# Mutations in a minibinder against Cas2

The target is CRISPR-associated protein Cas2 from Pseudomonadota.

Target sequence: MKYLITYDNKPPRNYTALYTLLNSWSAARVAESVWLAELKGPASAVRDLVRAKLDPSDRVVVIELKTGSDWATCHALPAGNDWLKRNL

Starting minibinder sequence: MTVRTLLRLVRGAGTRRGRREVLRGAIRLLRRRESRESYIAALLAVIYVEDLETREGSDAEVYRLVDEALDVAAEIIRA

A model of the two together, with the target as the first chain:
């Protein structure tokens, strides 16, 4: 299953544990707080694993993306843009 | 380990020992990789126990077991 994962940016912030998790999934960053990943668990599990690496007050959104969904970017980070080209 | 057994362990989570037992049970259930339902149940138990520990205690072994369980859960869904 393909996911868009986004969270609130609440300064000051140390996201080292979150980045370790996302990188362990080979997730691709598309914007400062927006990542793209292919995973084999439900959206609720993805949300809970991501939330565990964040402050309790941070917002987390996880949306499943379907192959063939329309997409467009402006100034997207290269890894995320390349991911969209390959996977959607 | 089964979802039914894990749910029985959760009833003992009022104590530090009980919280440790829930977390060890959740790790065993996760590692069996048997079903989506057992995965979700194990993850919910871990989060519940972490929430209890945050309010009631500061046992380093409970937090270590939470981290281990979350790492196992994260690995299971890696594509």
């Amino acid at each position: 299953m393909k996911y868009l994962i986004t969270y609130d940016n609440k300064p000051p912030r140390n996201y080292t544990a979150l980045y370790t998790l996302l990188n362990s999934w080979s997730a691709a960053r598309v914007a400062e707080s927006v990542w793209l990943a292919e995973l084999k668990g439900p959206a609720s599990a993805v949300r809970d694993l991501v939330r565990a690496k964040l402050d309790p007050s941070d917002r987390v959104v996880v949306i499943e993306l379907k192959t063939g969904s329309d997409w467009a970017t402006c100034h997207a980070l290269p890894a995320g843009n390349d991911w969209l080209k390959r996977n959607l | 380990m089964t979802v039914r057994t894990l749910l029985r362990l959760v009833r003992g989570a009022g104590t530090r020992r009980g919280r440790r037992e829930v977390l060890r049970g959740a790790i065993r259930l996760l590692r069996r990789r048997e079903s989506r339902e057992s995965y979700i149940a194990a993850l919910l138990a871990v989060i519940y126990v972490e929430d209890l520990e945050t309010r009631e205690g500061s046992d380093a072994e409970v937090y270590r077991l939470v981290d281990e369980a979350l790492d196992v859960a994260a690995e299971i869904i890696r594509a």

All structures and effects on binding here are computed estimates, and none has been tested by experiment.

## R78W

Is R78W an upgrade over the starting design for binding?

No, it is predicted to be a large downgrade. Binder R78 lies in the C-terminal tail and rests against target W25. With tryptophan there, the binder has no reliable placement on the target. The site may suit a slender, flexible side chain better than a rigid double ring, even beside another aromatic residue. R78 stays.

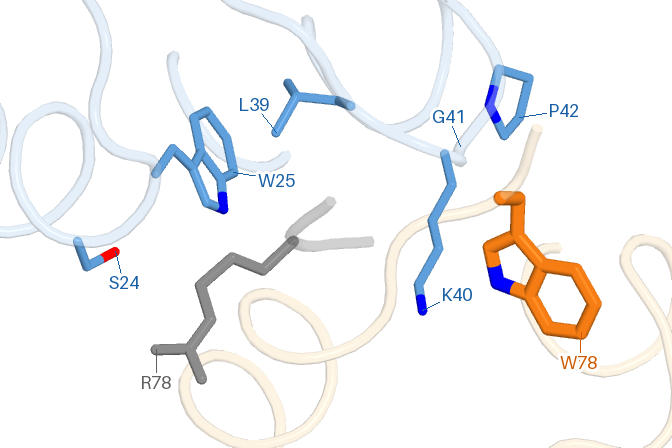
R78W laid onto the earlier design's pose, with the old side chain in gray, the new one in orange and target residues, including S24, W25 and L39, in blue. The close-ups each come from a single predicted structure, whose polar contacts are dashed; a bond that most other predictions lack is treated as absent in the text.

## I47M

Does I47M make this a better or a worse binder?

A better one, by prediction. On binder helix 3, I47 lies against target D48. Methionine keeps that contact and also reaches target R51, although binder R36 loses touch with target P42. The longer, unbranched side chain probably fits more easily along the carbon portions of D48 and R51. This mutant becomes the best design so far.

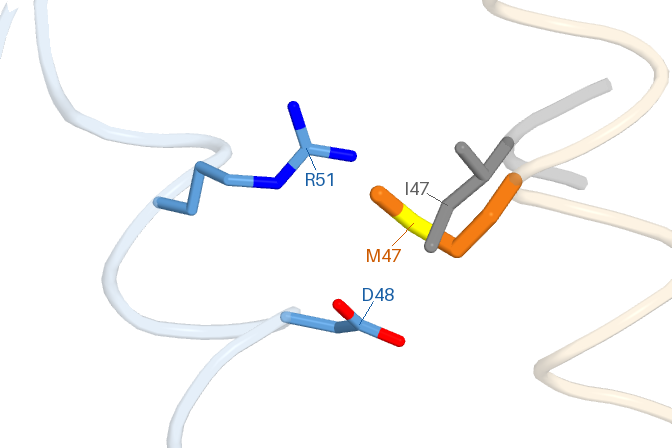
I47M beside target D48 and R51.

## L70Y

Would one expect the L70Y mutant to bind less well than the best design so far?

Yes, much weaker binding is expected. L70, on binder helix 4, sits against target L49 and A52, while the tyrosine mutant finds no convincing binding arrangement. Leucine matches these nonpolar neighbors, and a larger ring tipped with a hydroxyl may be hard to fit among them. L70 is kept.

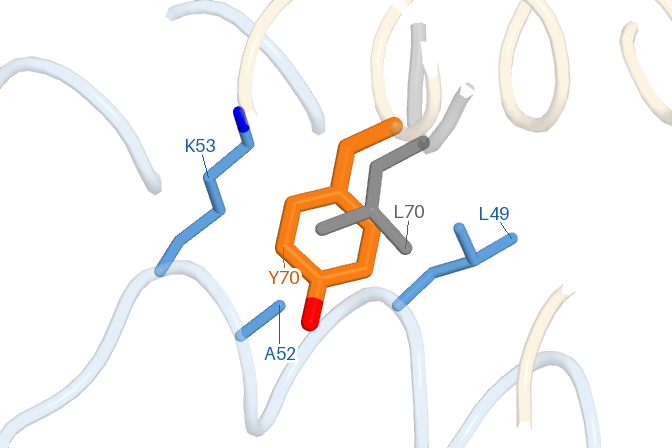
L70Y with target L49, A52 and K53.

## I40L

If I40L goes into the binder, is the complex more or less stable?

More stable, as modeled. Position 40 on binder helix 3 contacts target P42 both before and after, so the contacts alone do not explain the gain. Leucine branches farther from the backbone than isoleucine, which generally suits a helix and may also improve the fit against the proline ring. I40L is carried forward with I47M.

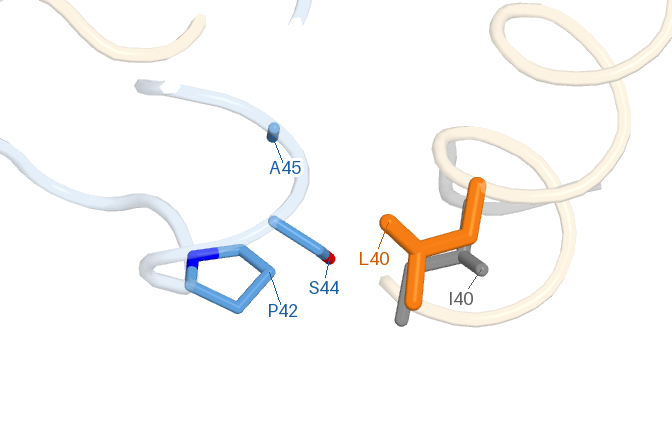
I40L near target P42, S44 and A45.

## L43R

Is L43R an upgrade over the best design so far?

No, predicted binding falls steeply. L43 on binder helix 3 covers target A45, and with arginine the complex cannot be modeled with confidence. Alanine offers only a methyl group, so a long, charged replacement would likely be crowded and partly cut off from water. The mutation is dropped.

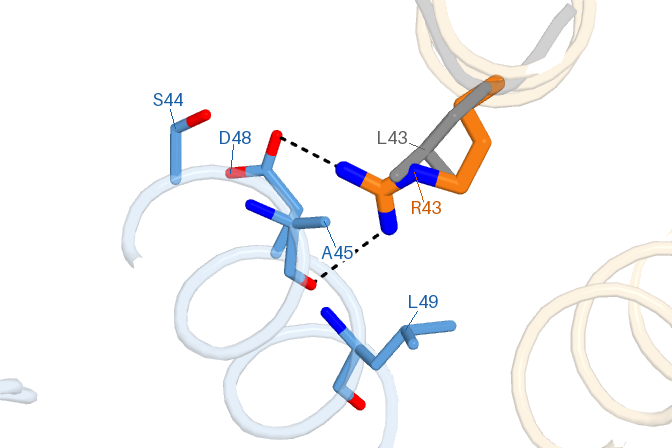
L43R with target S44, A45, D48 and L49.

## R16D

Does R16D turn the design into a better or a worse binder?

A better binder, according to the prediction. Position 16 is on binder helix 2, where neither arginine nor aspartate keeps a steady contact with the target. The change in charge could act on the binder's own fold or over a distance, but the contacts give no explanation. R16D joins the best design so far.

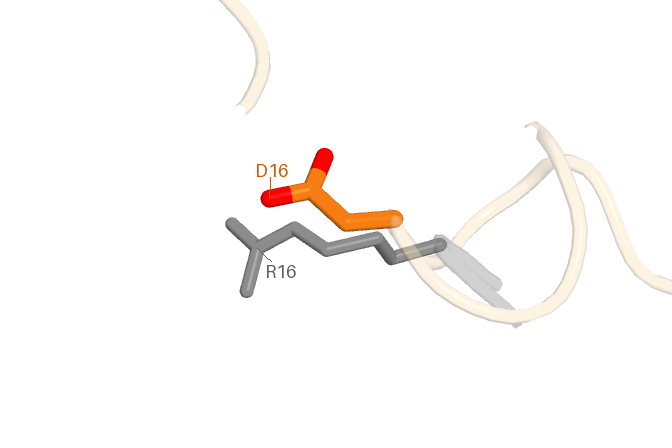
R16D, with no target residue close enough to be drawn.

## A73Y

Should one expect weaker binding from the A73Y mutant?

Yes, far weaker binding is predicted. A73 on binder helix 4 only grazes target L49, and the tyrosine mutant has no dependable position on the target. A light contact need not mean there is a cavity to fill: the space here seems too small for an aromatic ring. Alanine remains.

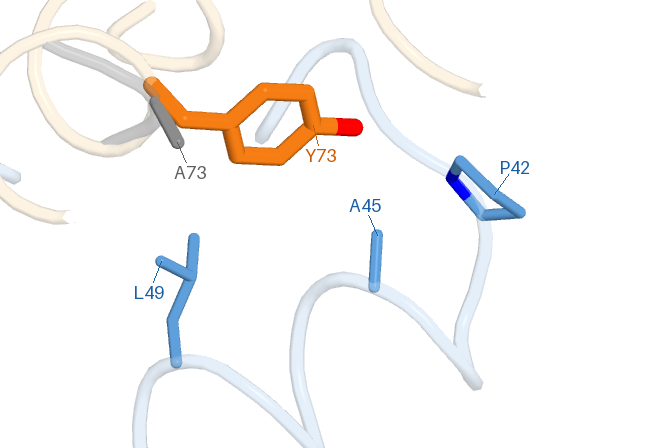
A73Y alongside target P42, A45 and L49.

## Y39I

With Y39I in the binder, would the complex be more or less stable?

Much less stable, by prediction. Y39 on binder helix 3 leans on target A45, whereas the isoleucine mutant yields no trustworthy model of the complex. Isoleucine is hydrophobic, but it presumably lacks the reach and flat face that tyrosine brings to this spot. Y39 is retained.

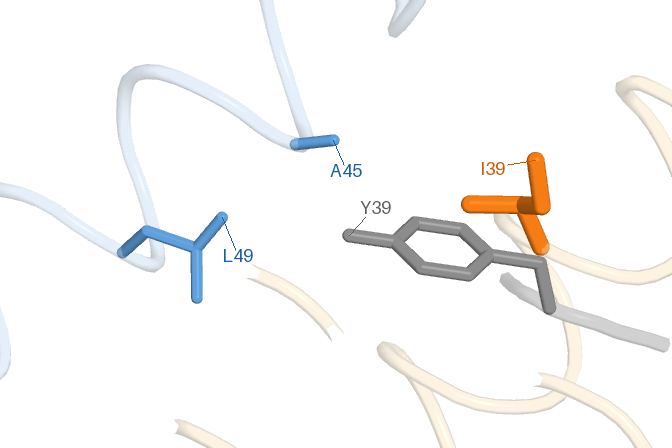
Y39I with target A45 and L49.

## R11E

Does R11E count as an upgrade for binding?

No, it is a predicted downgrade. On binder helix 1, neither R11 nor its replacement touches the target consistently, so the contacts leave the loss unexplained. R16D makes the same change in charge with the opposite result, which suggests that net charge alone does not decide the outcome. R11 stays.

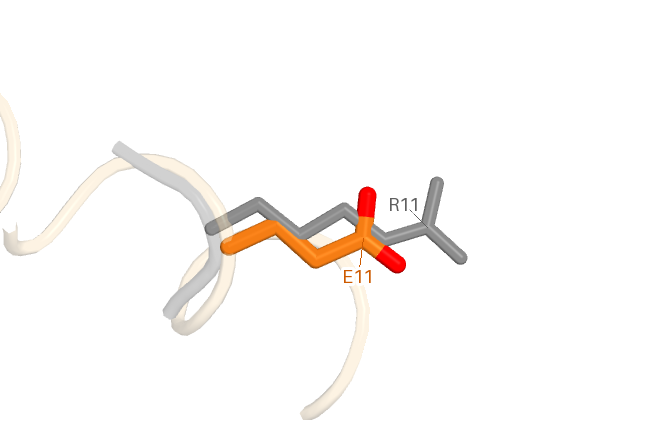
R11E, with no target residue near enough to appear.

## L40N

Is the binder better or worse with L40N?

Far worse, as computed. L40 on binder helix 3 meets the ring of target P42, but with asparagine no clear docking arrangement emerges. The two side chains are similar in size and branching, so the likely trouble is a polar amide facing a ring that offers it no hydrogen bond. Leucine is kept.

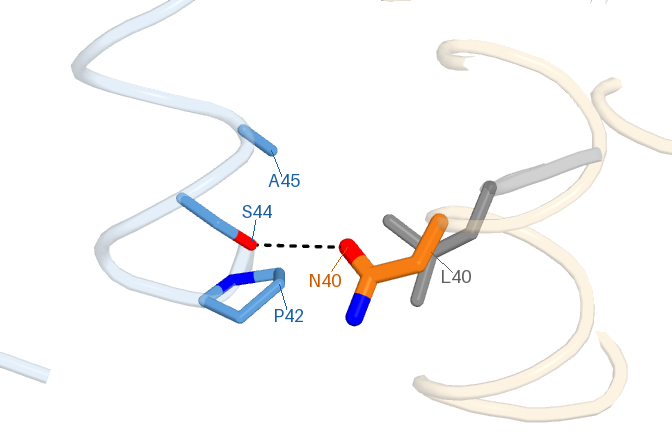
L40N near target P42, S44 and A45.

## L40E and R78D

Would one expect a mutant carrying both L40E and R78D to bind less well?

Yes, the expected loss is large. Binder L40 contacts target P42 and binder R78 contacts target W25, while the double mutant cannot be placed reliably. Carboxylates are plausibly poor partners for both rings. Because the mutations come together, the loss cannot be assigned to either, and neither is carried forward.

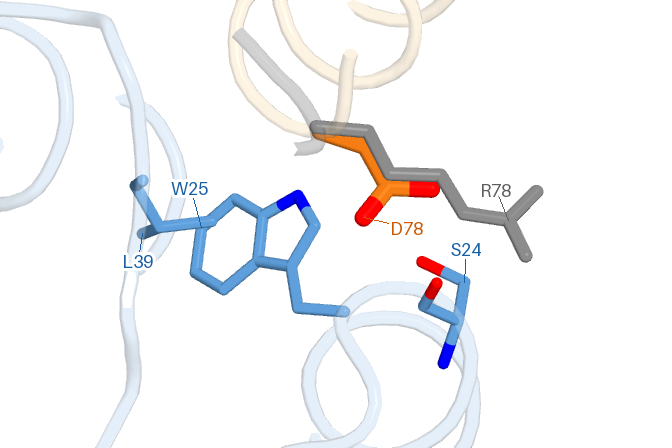
R78D with target S24, W25 and L39.

## I76W

If I76W is introduced, does the complex become more or less stable?

Less stable, in the prediction. I76 on binder helix 4 only brushes target K40, and tryptophan does no more. The extra bulk brings no new contact, though that does not account for the decline. The best design so far keeps I76.

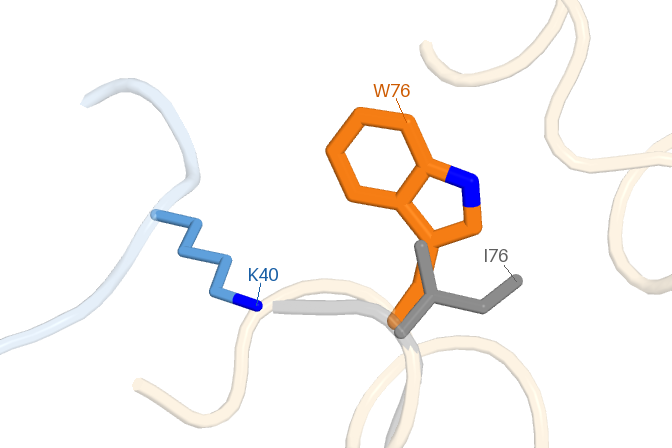
I76W beside target K40.

## A74W

Is A74W an upgrade over the best design so far?

No, it is computed to be a severe downgrade. A74 on binder helix 4 nestles against target W25 and L49, and its backbone forms a hydrogen bond with W25. The tryptophan mutant has no well-defined bound arrangement. Alanine's small size probably lets the helix sit close to these residues without crowding. A74 stays.

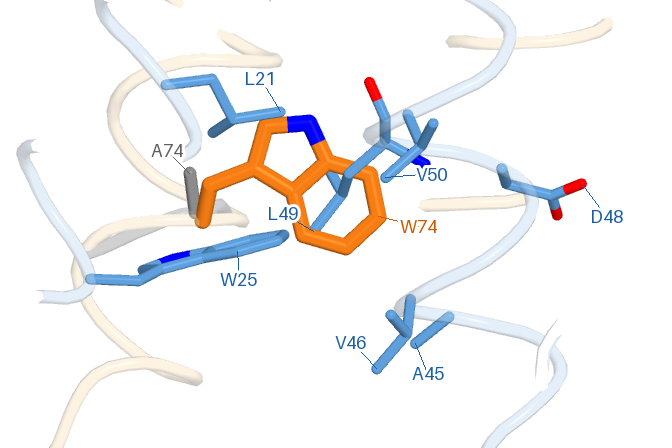
A74W laid onto the earlier design's pose, among target residues including L21, W25 and L49.

## L40H

Does L40H make for a better or a worse binder?

A worse one, by prediction. L40 on binder helix 3 rests on target P42, whereas histidine holds no lasting contact with the target. The penalty is smaller than with asparagine, but both results suggest that this proline is best met by an aliphatic side chain. L40 remains.

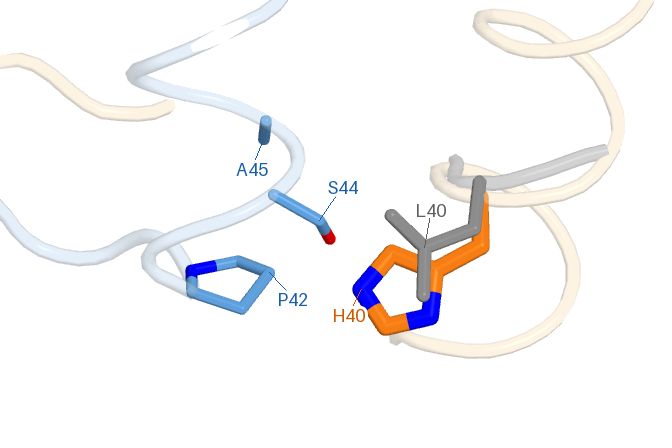
L40H near target P42, S44 and A45.

## E50H

Is the E50H mutant expected to bind less well than the best design so far?

No, much better binding is predicted. E50 on binder helix 3 has no steady partner on the target. Histidine settles against target A52, and binder T54 also comes to rest on target P56. A largely neutral ring probably suits the alanine surface better than a carboxylate does, letting more of the helix engage. E50H is carried forward.

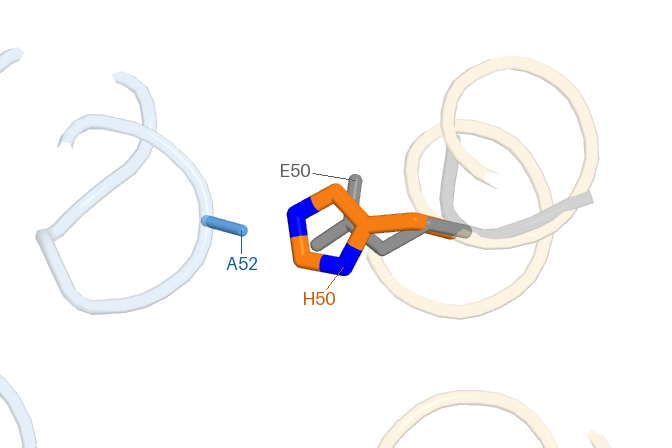
E50H beside target A52.

## D59E

Would D59E leave the complex more or less stable?

Far less stable, as modeled. Position 59 lies in a binder loop, and neither acid makes a persistent target contact. The mutant even gains a contact between binder Y39 and target A45, so the interface does not explain the loss. Aspartate's shorter side chain may help shape the loop, but that is a guess. D59 is kept.

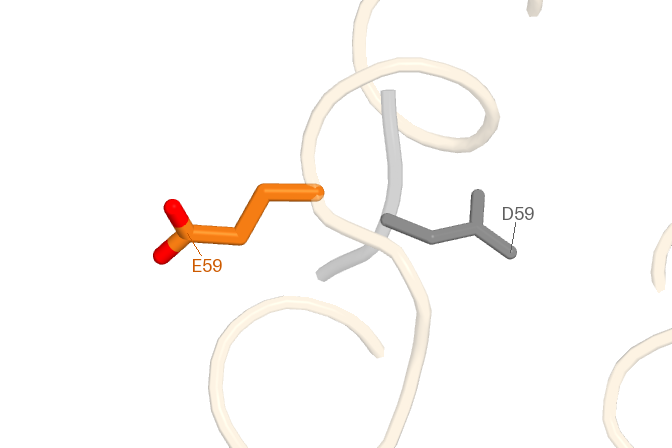
D59E, with no target residue close enough to be shown.

## L7R and L44N

Are L7R and L44N together an upgrade for binding?

Yes, the pair is a predicted upgrade. Position 7 on binder helix 1 has no steady target contact before or after. L44 on binder helix 3 has none either, while N44 lightly touches target D48. An amide may be a better neighbor for that acid, but the contact is slight and neither mutation is tried alone. Both enter the best design so far.

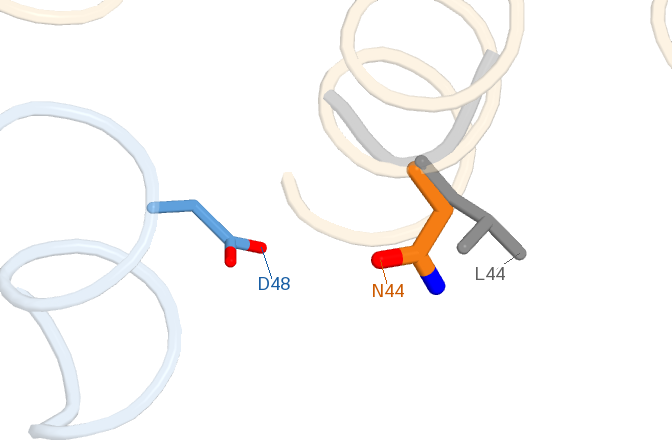
L44N beside target D48.

## A74W on the updated design

With E50H, L7R and L44N in place, does A74W give a better or a worse binder?

Again a far worse one, by prediction. This time binder W74 can be placed: it keeps alanine's backbone hydrogen bond to target W25 and its contacts with W25 and L49, and it reaches target L21 too. Binder R36 gains contact with target P42, while binder I77 loses target L39. The large ring may strain the surrounding fit despite touching more of the target. Alanine is retained.

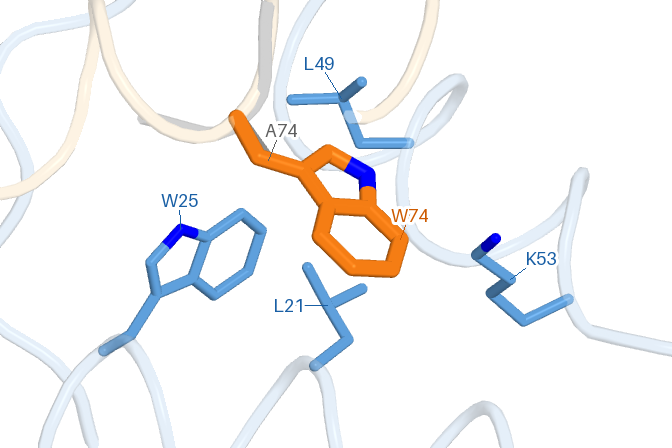
A74W with target L21, W25, L49 and K53.

## D51Q and R78L

Should one expect weaker binding from D51Q combined with R78L?

Yes, weaker binding is expected. D51 on binder helix 3 forms a salt bridge with target R51, whereas glutamine has no steady target contact. In the binder's tail, leucine still lies against target W25 but loses the hydrogen bond that R78 now makes to the backbone of target S24.

Elsewhere, binder R36 and L43 gain contacts with target P42 and D48, respectively, and binder H50 gains a hydrogen bond to the backbone of target A52. The lost polar interactions seem to outweigh these gains, though each mutation's share is unknown. Neither is kept.

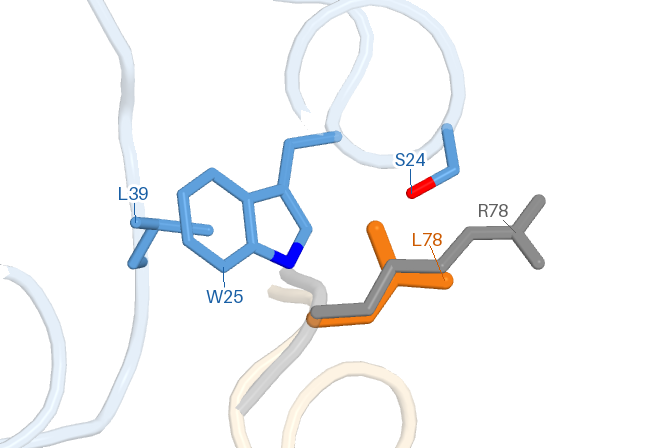
R78L with target S24, W25 and L39.

## The resulting design

The best design overall carries L7R, R16D, I40L, L44N, I47M and E50H, and it is predicted to bind far better than the starting design.

Final sequence: MTVRTLRRLVRGAGTDRGRREVLRGAIRLLRRRESRESYLAALNAVMYVHDLETREGSDAEVYRLVDEALDVAAEIIRA

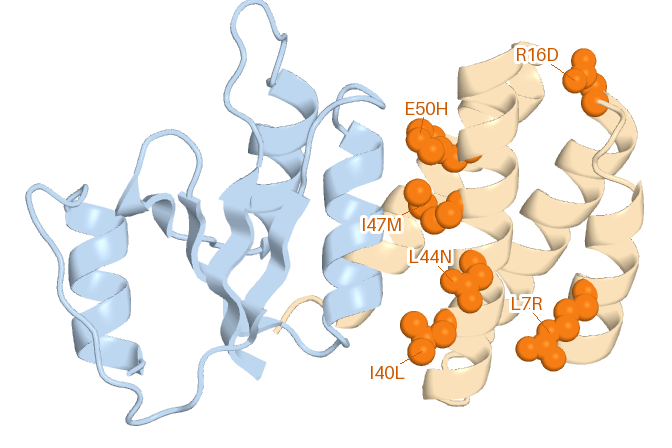
The whole final complex, with the target in pale blue, the binder in pale orange and the side chains that differ from the start as orange spheres.

## What this target wants from a binder

The predictions favor a closely fitted, largely nonpolar interface carried by binder helices 3 and 4 and the tail. On helix 3, they favor tyrosine at 39 and leucine at 43 over target A45, leucine at 40 against target P42, and a flexible methionine at 47 along target D48, R51 and A52. Histidine at 50, against target A52, gives the largest predicted gain. Nearby, binder D51 pairs with target R51, and binder T54 meets target P56.

On helix 4, the models favor leucine at 70 and small side chains at 73 and 74. Binder I77, which is never mutated here, lies among target W25, L39, K40, G41 and L49. Backbone hydrogen bonds join binder A74 to target W25 and binder I77 to target K40. In the tail, arginine at 78 both rests on target W25 and bonds to the backbone of target S24.

The predictions argue against large aromatic residues at binder positions 70, 73, 74, 76 and 78, polar residues at 40, arginine at 43 and isoleucine at 39. Positions without steady target contacts matter too: the models prefer arginine to glutamate at 11, aspartate to arginine at 16 and aspartate to glutamate at 59, for reasons the interface does not reveal.